Nanobody variants against a schistosome dynein light chain

The target is a dynein light chain from Schistosomatidae, the blood flukes. The site lies near its N-terminus, where a loop leads into a short strand and then a helix, and it is rich in glutamate.

Target sequence: MKEYEVAIINSSMPTDVEEYAAQAASEAINMDSDLSSIAHFIKRNFDRKYKTTWQCVVGKNFCGSFTHETGDFIHFKLENLTFLLFRSIKPKTQVLHTDSSSTQ

Starting nanobody (VHH): EVQLVESGGGLVQPGGSLRLSCAASGFTFSDYFMSWVRQAPGKGLEWIGRINSSGSTKYNPSLKSLVTISRDNSKNTLYLQMNSLRAEDTATYYCARGLGVYLAVPPGNVRGFRYWGQGTTVTVSS

The site's loop spans target Met1 to Glu5, its strand Val6 to Ile8, and its helical face Thr15 to Ser26. The binder's CDR3 pairs its backbone with target Tyr4 and Val6 and reaches the helix, while CDR1 and CDR2 meet glutamates. Numbering is sequential along each chain and follows no antibody scheme. All structures are models, and every outcome is a computed prediction rather than a measurement. Each step is compared with the parent, the best design up to that point.

Step 1, F33R/Y102R, is predicted to destabilize the complex severely. In the parent, Phe33 rests against target Glu3, and Tyr102 lies on target Met1 while its backbone pairs with target Tyr4. The variant cannot be placed reliably. An acidic site apparently does not welcome arginine everywhere, though neither change can be blamed alone.

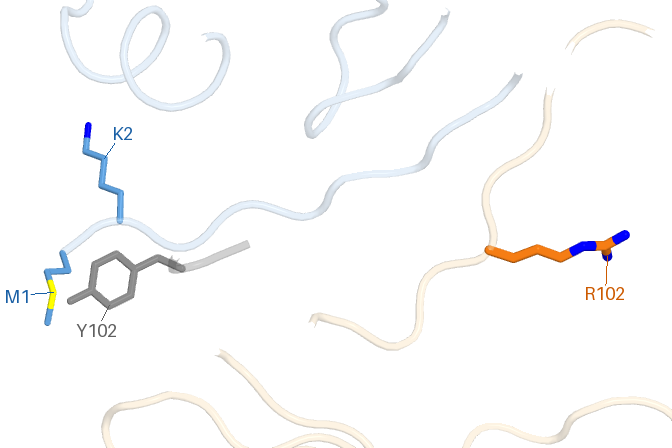
Y102R laid onto the parent's pose near target Met1 and Lys2, with the old side chain gray, the new one orange and target residues blue. Each close-up shows one of several predicted models, with close polar atoms joined by dashes; the text counts only contacts that most of the models share.

Step 2 makes Y115L, which is predicted to impair binding. Tyr115, at the end of CDR3, sits against target Thr15 and hydrogen-bonds to target Glu19. Leucine has no hydroxyl for that bond, but without a dependable model of the variant the cause stays uncertain.

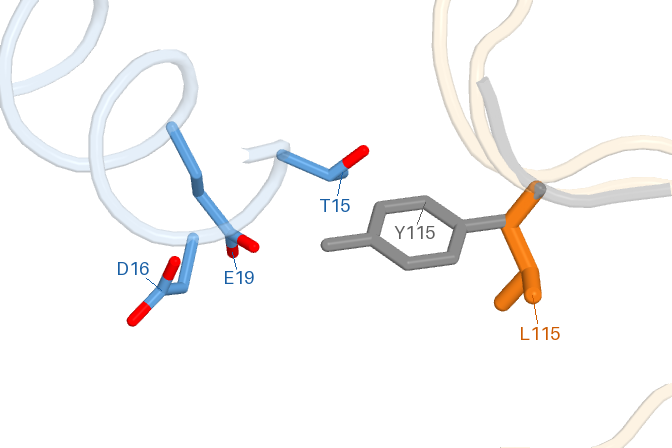
Y115L on the parent's pose, with target Thr15, Asp16 and Glu19.

In step 3, G100R is predicted to destabilize the complex. Gly100 in CDR3 only grazes target Glu19 and Gln23, and the arginine variant finds no clear binding position. Despite the nearby negative charge, there may be too little room, or the loop may need glycine's flexibility.

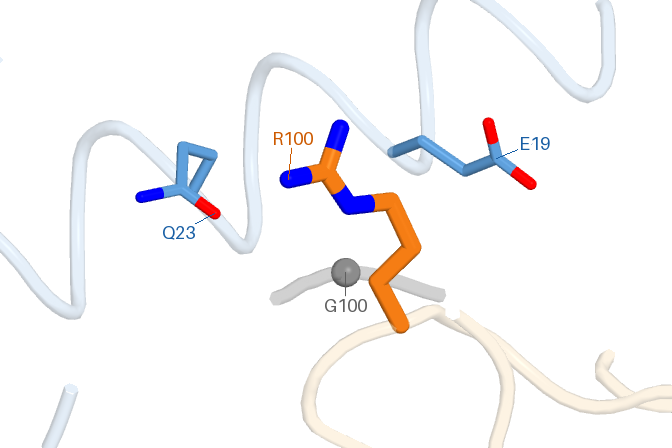
G100R beside target Glu19 and Gln23.

R50Q/G100S, step 4, is predicted to impair binding greatly. Arg50 in CDR2 forms a salt bridge with target Glu3 that neutral glutamine cannot reproduce, and serine adds a side chain where Gly100 skims the target helix. No trustworthy pose emerges, and either change could contribute.

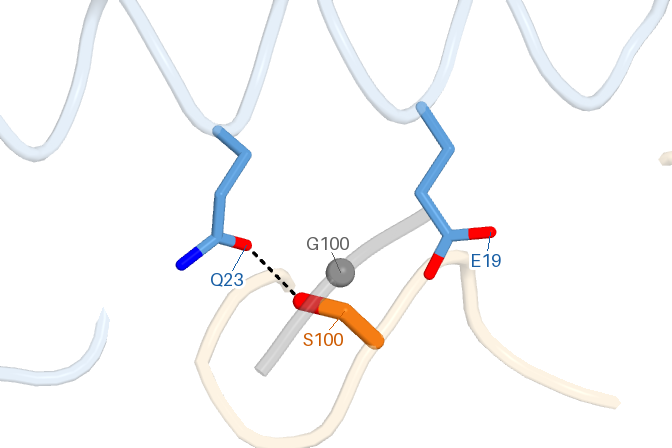
G100S beside target Glu19 and Gln23.

Step 5 tries Y102P and is predicted to leave binding about the same, so the parent stays. The binder adopts a different pose, in which Pro102 only brushes target Glu3 to Val6. Tyrosine's contact with target Met1 is gone, as is the backbone pairing with target Tyr4, for which proline has no amide hydrogen to offer. The contacts do not explain why these losses cost so little.

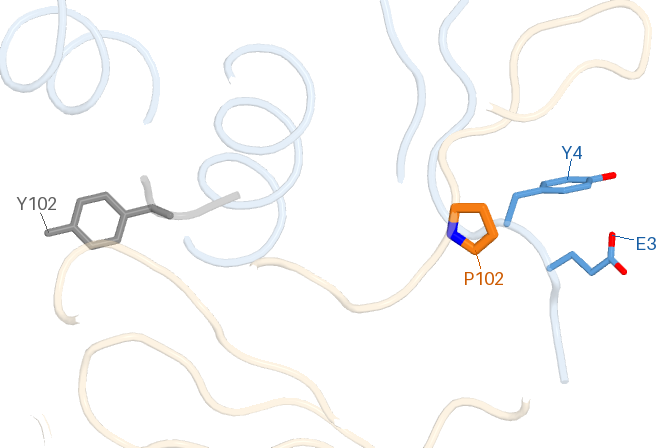
Y102P near target Glu3 and Tyr4, with the parent laid onto the new pose.

The change in step 6, R97E, is predicted to destabilize the complex sharply. Arg97, at the base of CDR3, makes a salt bridge with target Glu19. Reversing its charge probably turns attraction into repulsion, although the variant yields no reliable structure to confirm it.

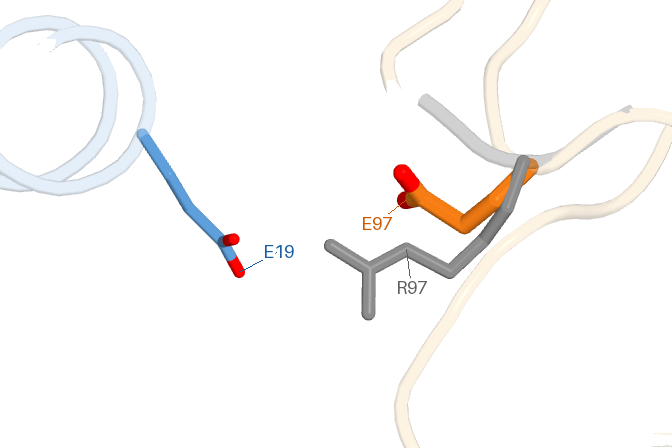
R97E on the parent's pose, with target Glu19.

Step 7 combines R97G/P106N and is predicted to impair binding. Glycine cannot bridge to target Glu19, and asparagine replaces a rigid CDR3 proline that lies against target Glu5 and Ala7. The pose is uncertain. The penalty is milder than for R97E, which suggests that removing the charge costs less than reversing it.

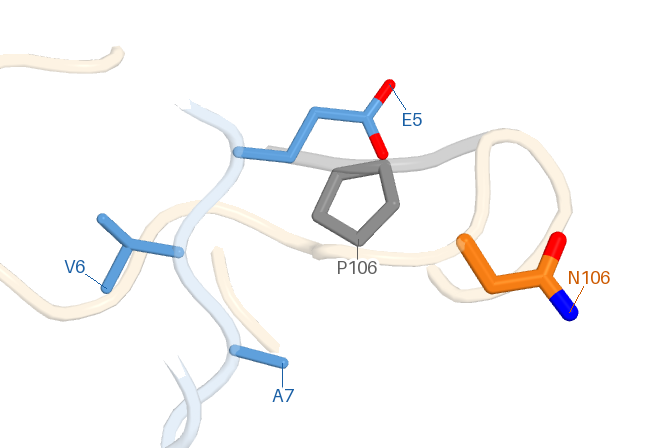
P106N on the parent's pose, with target Glu5, Val6 and Ala7.

In step 8, L99P/R114K is predicted to destabilize the complex greatly. Both original CDR3 residues touch target Ile8, and Arg114 also lies on target Thr15 and forms a salt bridge with target Glu18. Proline may distort the loop, while lysine keeps the charge but lacks arginine's broad, flat end. The variant has no convincing pose, and the two effects cannot be separated.

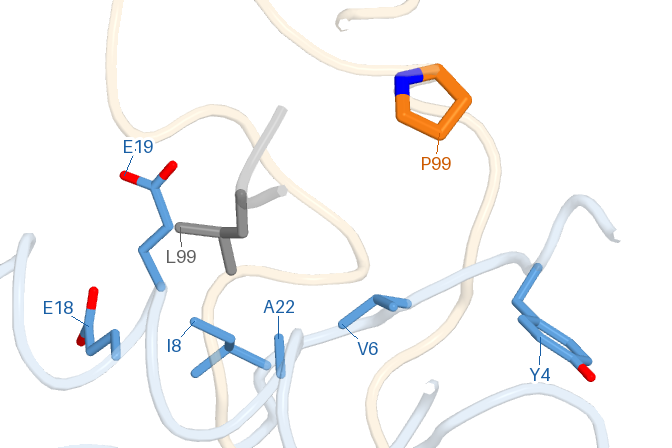
L99P on the parent's pose, with target Tyr4, Val6, Ile8, Glu18, Glu19 and Ala22.

Step 9, Y102G/G112S, is predicted to stabilize the complex greatly and becomes the parent. Gly102 gives up the contact with target Met1 but keeps the backbone pairing with target Tyr4, so that pairing needs no aromatic ring. Further along CDR3, Gly112 had no lasting contact, whereas Ser112 rests on target Ala7 and hydrogen-bonds to the backbone of target Ile8. A small hydroxyl side chain suits an exposed strand edge and may fasten the loop there, but neither change is tested alone. The gain comes even though binder Lys58 loses its salt bridge with target Glu5.

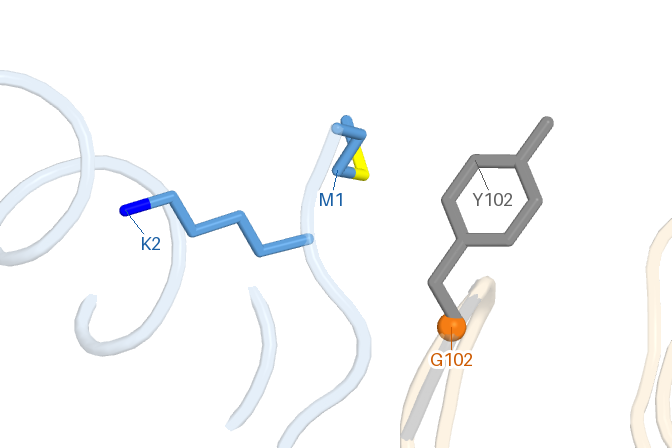
Y102G beside target Met1 and Lys2.

R50P/S112V follows in step 10 and is predicted to impair binding severely. Proline removes the charge that meets target Glu3 and may disturb the binder's own strand. Valine puts a branched, nonpolar group where serine bonds to target Ile8. Both are plausible causes, and the variant cannot be positioned with confidence.

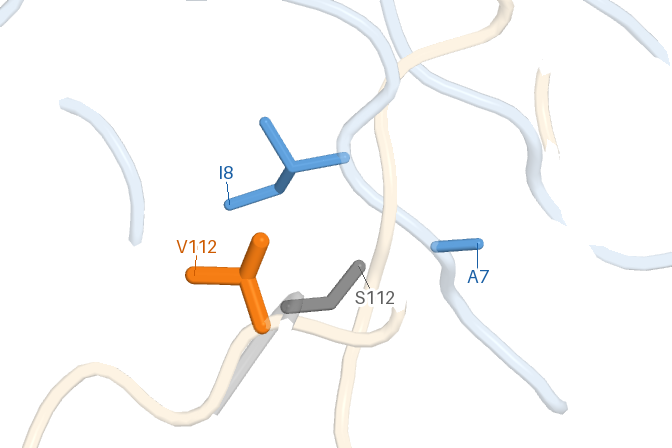
S112V on the parent's pose, with target Ala7 and Ile8.

Step 11 makes R50A alone, which is predicted to destabilize the complex greatly. Alanine has neither the reach nor the charge to bridge to target Glu3, and no settled pose results. This isolates Arg50 as important and suggests that its loss contributes in steps 4 and 10.

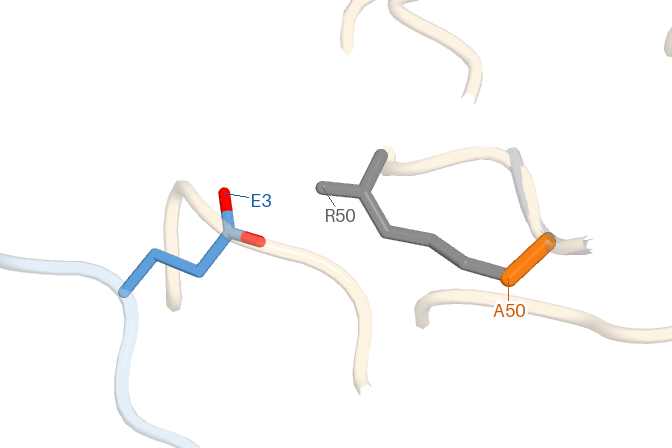
R50A on the parent's pose, with target Glu3.

In step 12, V101P/N109V is predicted to impair binding sharply. The parent's Val101 makes a backbone hydrogen bond to target Gln23, while Pro101 only skims target Met1 and Gln23. Val109 touches target Ala7, as asparagine did. The pose shifts and binder Arg50 loses its bridge to target Glu3, so the harm may spread beyond these CDR3 positions.

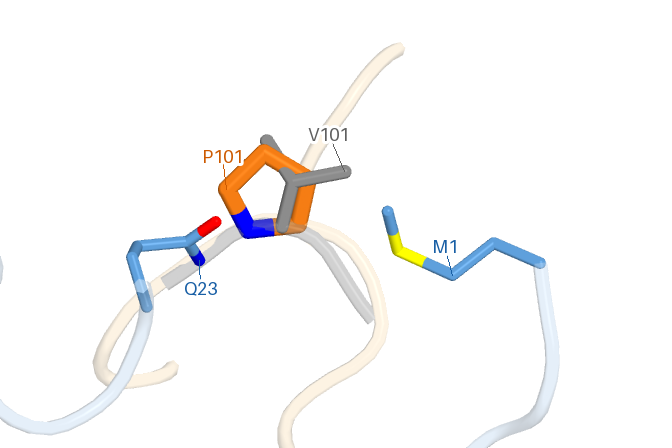
V101P beside target Met1 and Gln23.

Step 13 alters CDR1 with Y32R/F33Y and is predicted to destabilize the complex. Arg32 replaces tyrosine's hydrogen bond to target Glu19 with a salt bridge. Tyr33 keeps the ring against target Glu3 and adds a hydrogen bond to it. These contacts look favorable and do not account for the result.

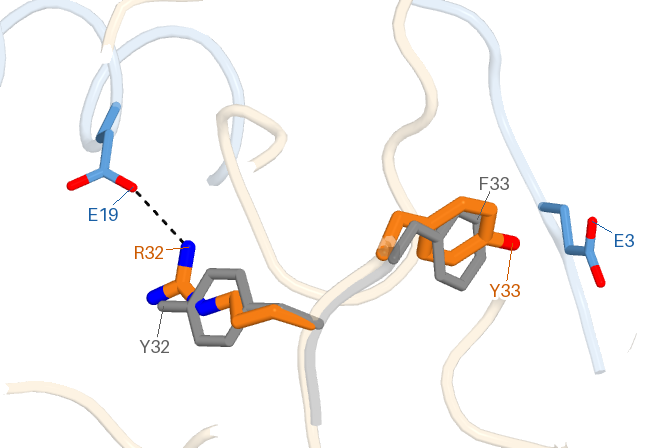
Y32R/F33Y with target Glu3 and Glu19.

Y115K, step 14, is predicted to improve binding and is carried forward. Tyrosine lay on target Thr15 and bonded to target Glu19, but lysine hardly reaches either. Elsewhere, binder Asn52 gains packing against target Glu3, while the links from binder Tyr32 to target Glu19 and from binder Arg50 to target Glu3 disappear. Direct contacts do not explain the gain. Longer-range attraction to the acidic helix might, and would fit the poorer result with uncharged leucine in step 2.

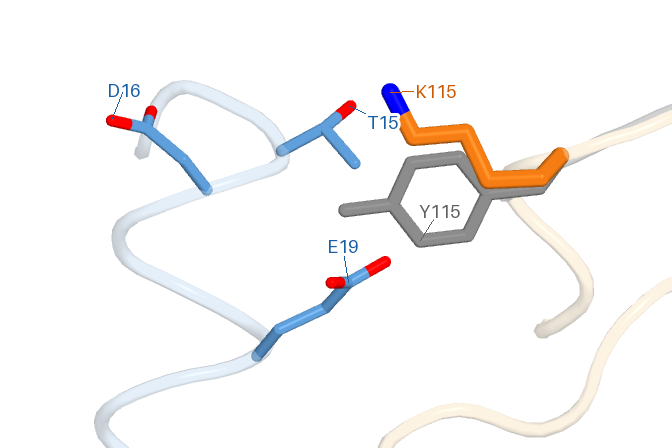
Y115K beside target Thr15, Asp16 and Glu19.

Step 15 makes V101P on its own. It is predicted to stabilize the complex and gives the new parent. Valine's backbone hydrogen bond to target Gln23 is lost, but the proline ring now settles against target Met1 and Gln23 and may stiffen the loop in a useful shape. The contrast with step 12 could reflect the absence of N109V, the presence of Lys115, or both.

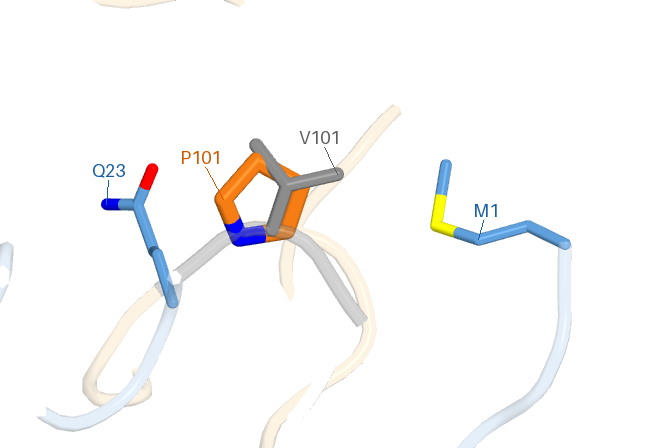
V101P beside target Met1 and Gln23.

In step 16, A104L is predicted to impair binding greatly. Ala104 in CDR3 pairs its backbone with target Tyr4 and Val6, whereas Leu104 holds no persistent contact. The pose shifts, parting binder Asn52 from target Glu3 and binder Pro101 from target Gln23. Binder Arg50 also loses the salt bridge that it makes in this parent with target Glu5. The larger side chain probably cannot fit while the backbones stay paired.

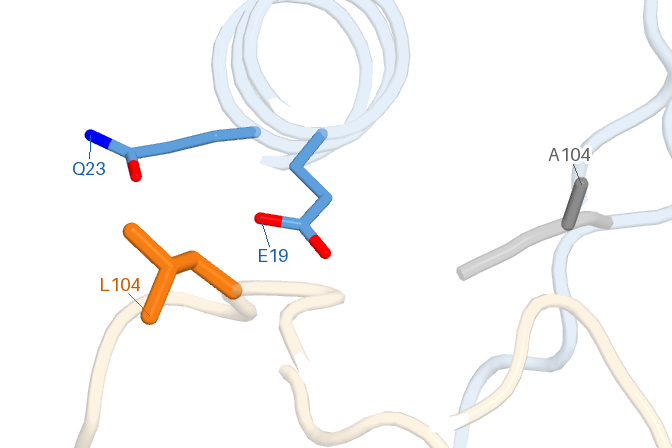
A104L with target Glu19 and Gln23, the parent laid onto the new pose.

The best design overall is that of step 15, which carries V101P/Y102G/G112S/Y115K. Its interface is modeled with confidence, and together the changes are predicted to improve binding greatly over the start.

Final sequence: EVQLVESGGGLVQPGGSLRLSCAASGFTFSDYFMSWVRQAPGKGLEWIGRINSSGSTKYNPSLKSLVTISRDNSKNTLYLQMNSLRAEDTATYYCARGLGPGLAVPPGNVRSFRKWGQGTTVTVSS

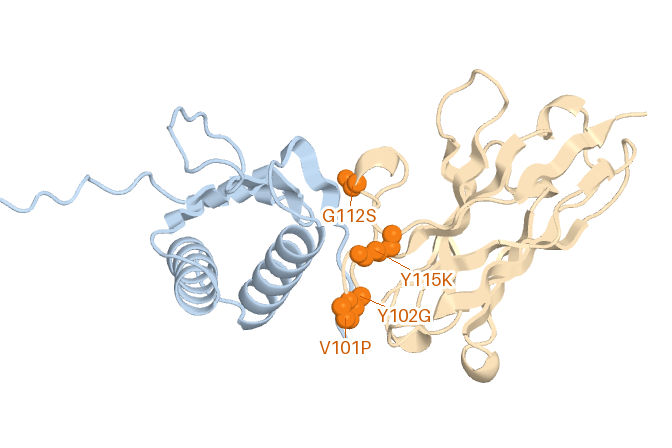
The whole final complex, with the target pale blue, the binder pale orange and the side chains that differ from the start as orange spheres.

The predictions favor a binder whose CDR3 runs along the target's N-terminal loop and strand, with small residues at 102 and 104 pairing backbone to backbone with target Tyr4 and Val6. Around them, nonpolar Leu99, Pro101, Leu103 and Pro106 cover the loop, strand and neighboring helix. Asn109 meets target Ala7, and Ser112, favored together with Gly102, bonds to the backbone of target Ile8.

They also favor well-placed positive charge: binder Arg50 by target Glu3 or Glu5, Arg97 by target Glu19, Arg114 by target Glu18, and lysine at 115 near the helix. Binder Phe33 and Asn52 complete the contact with target Glu3. The predictions argue against replacing Arg50 or Arg97, adding bulk at 100 or 104, or putting leucine at 115. Extra charge alone is not enough, since every variant that introduces arginine at 32, 33, 100 or 102 is predicted to bind less well.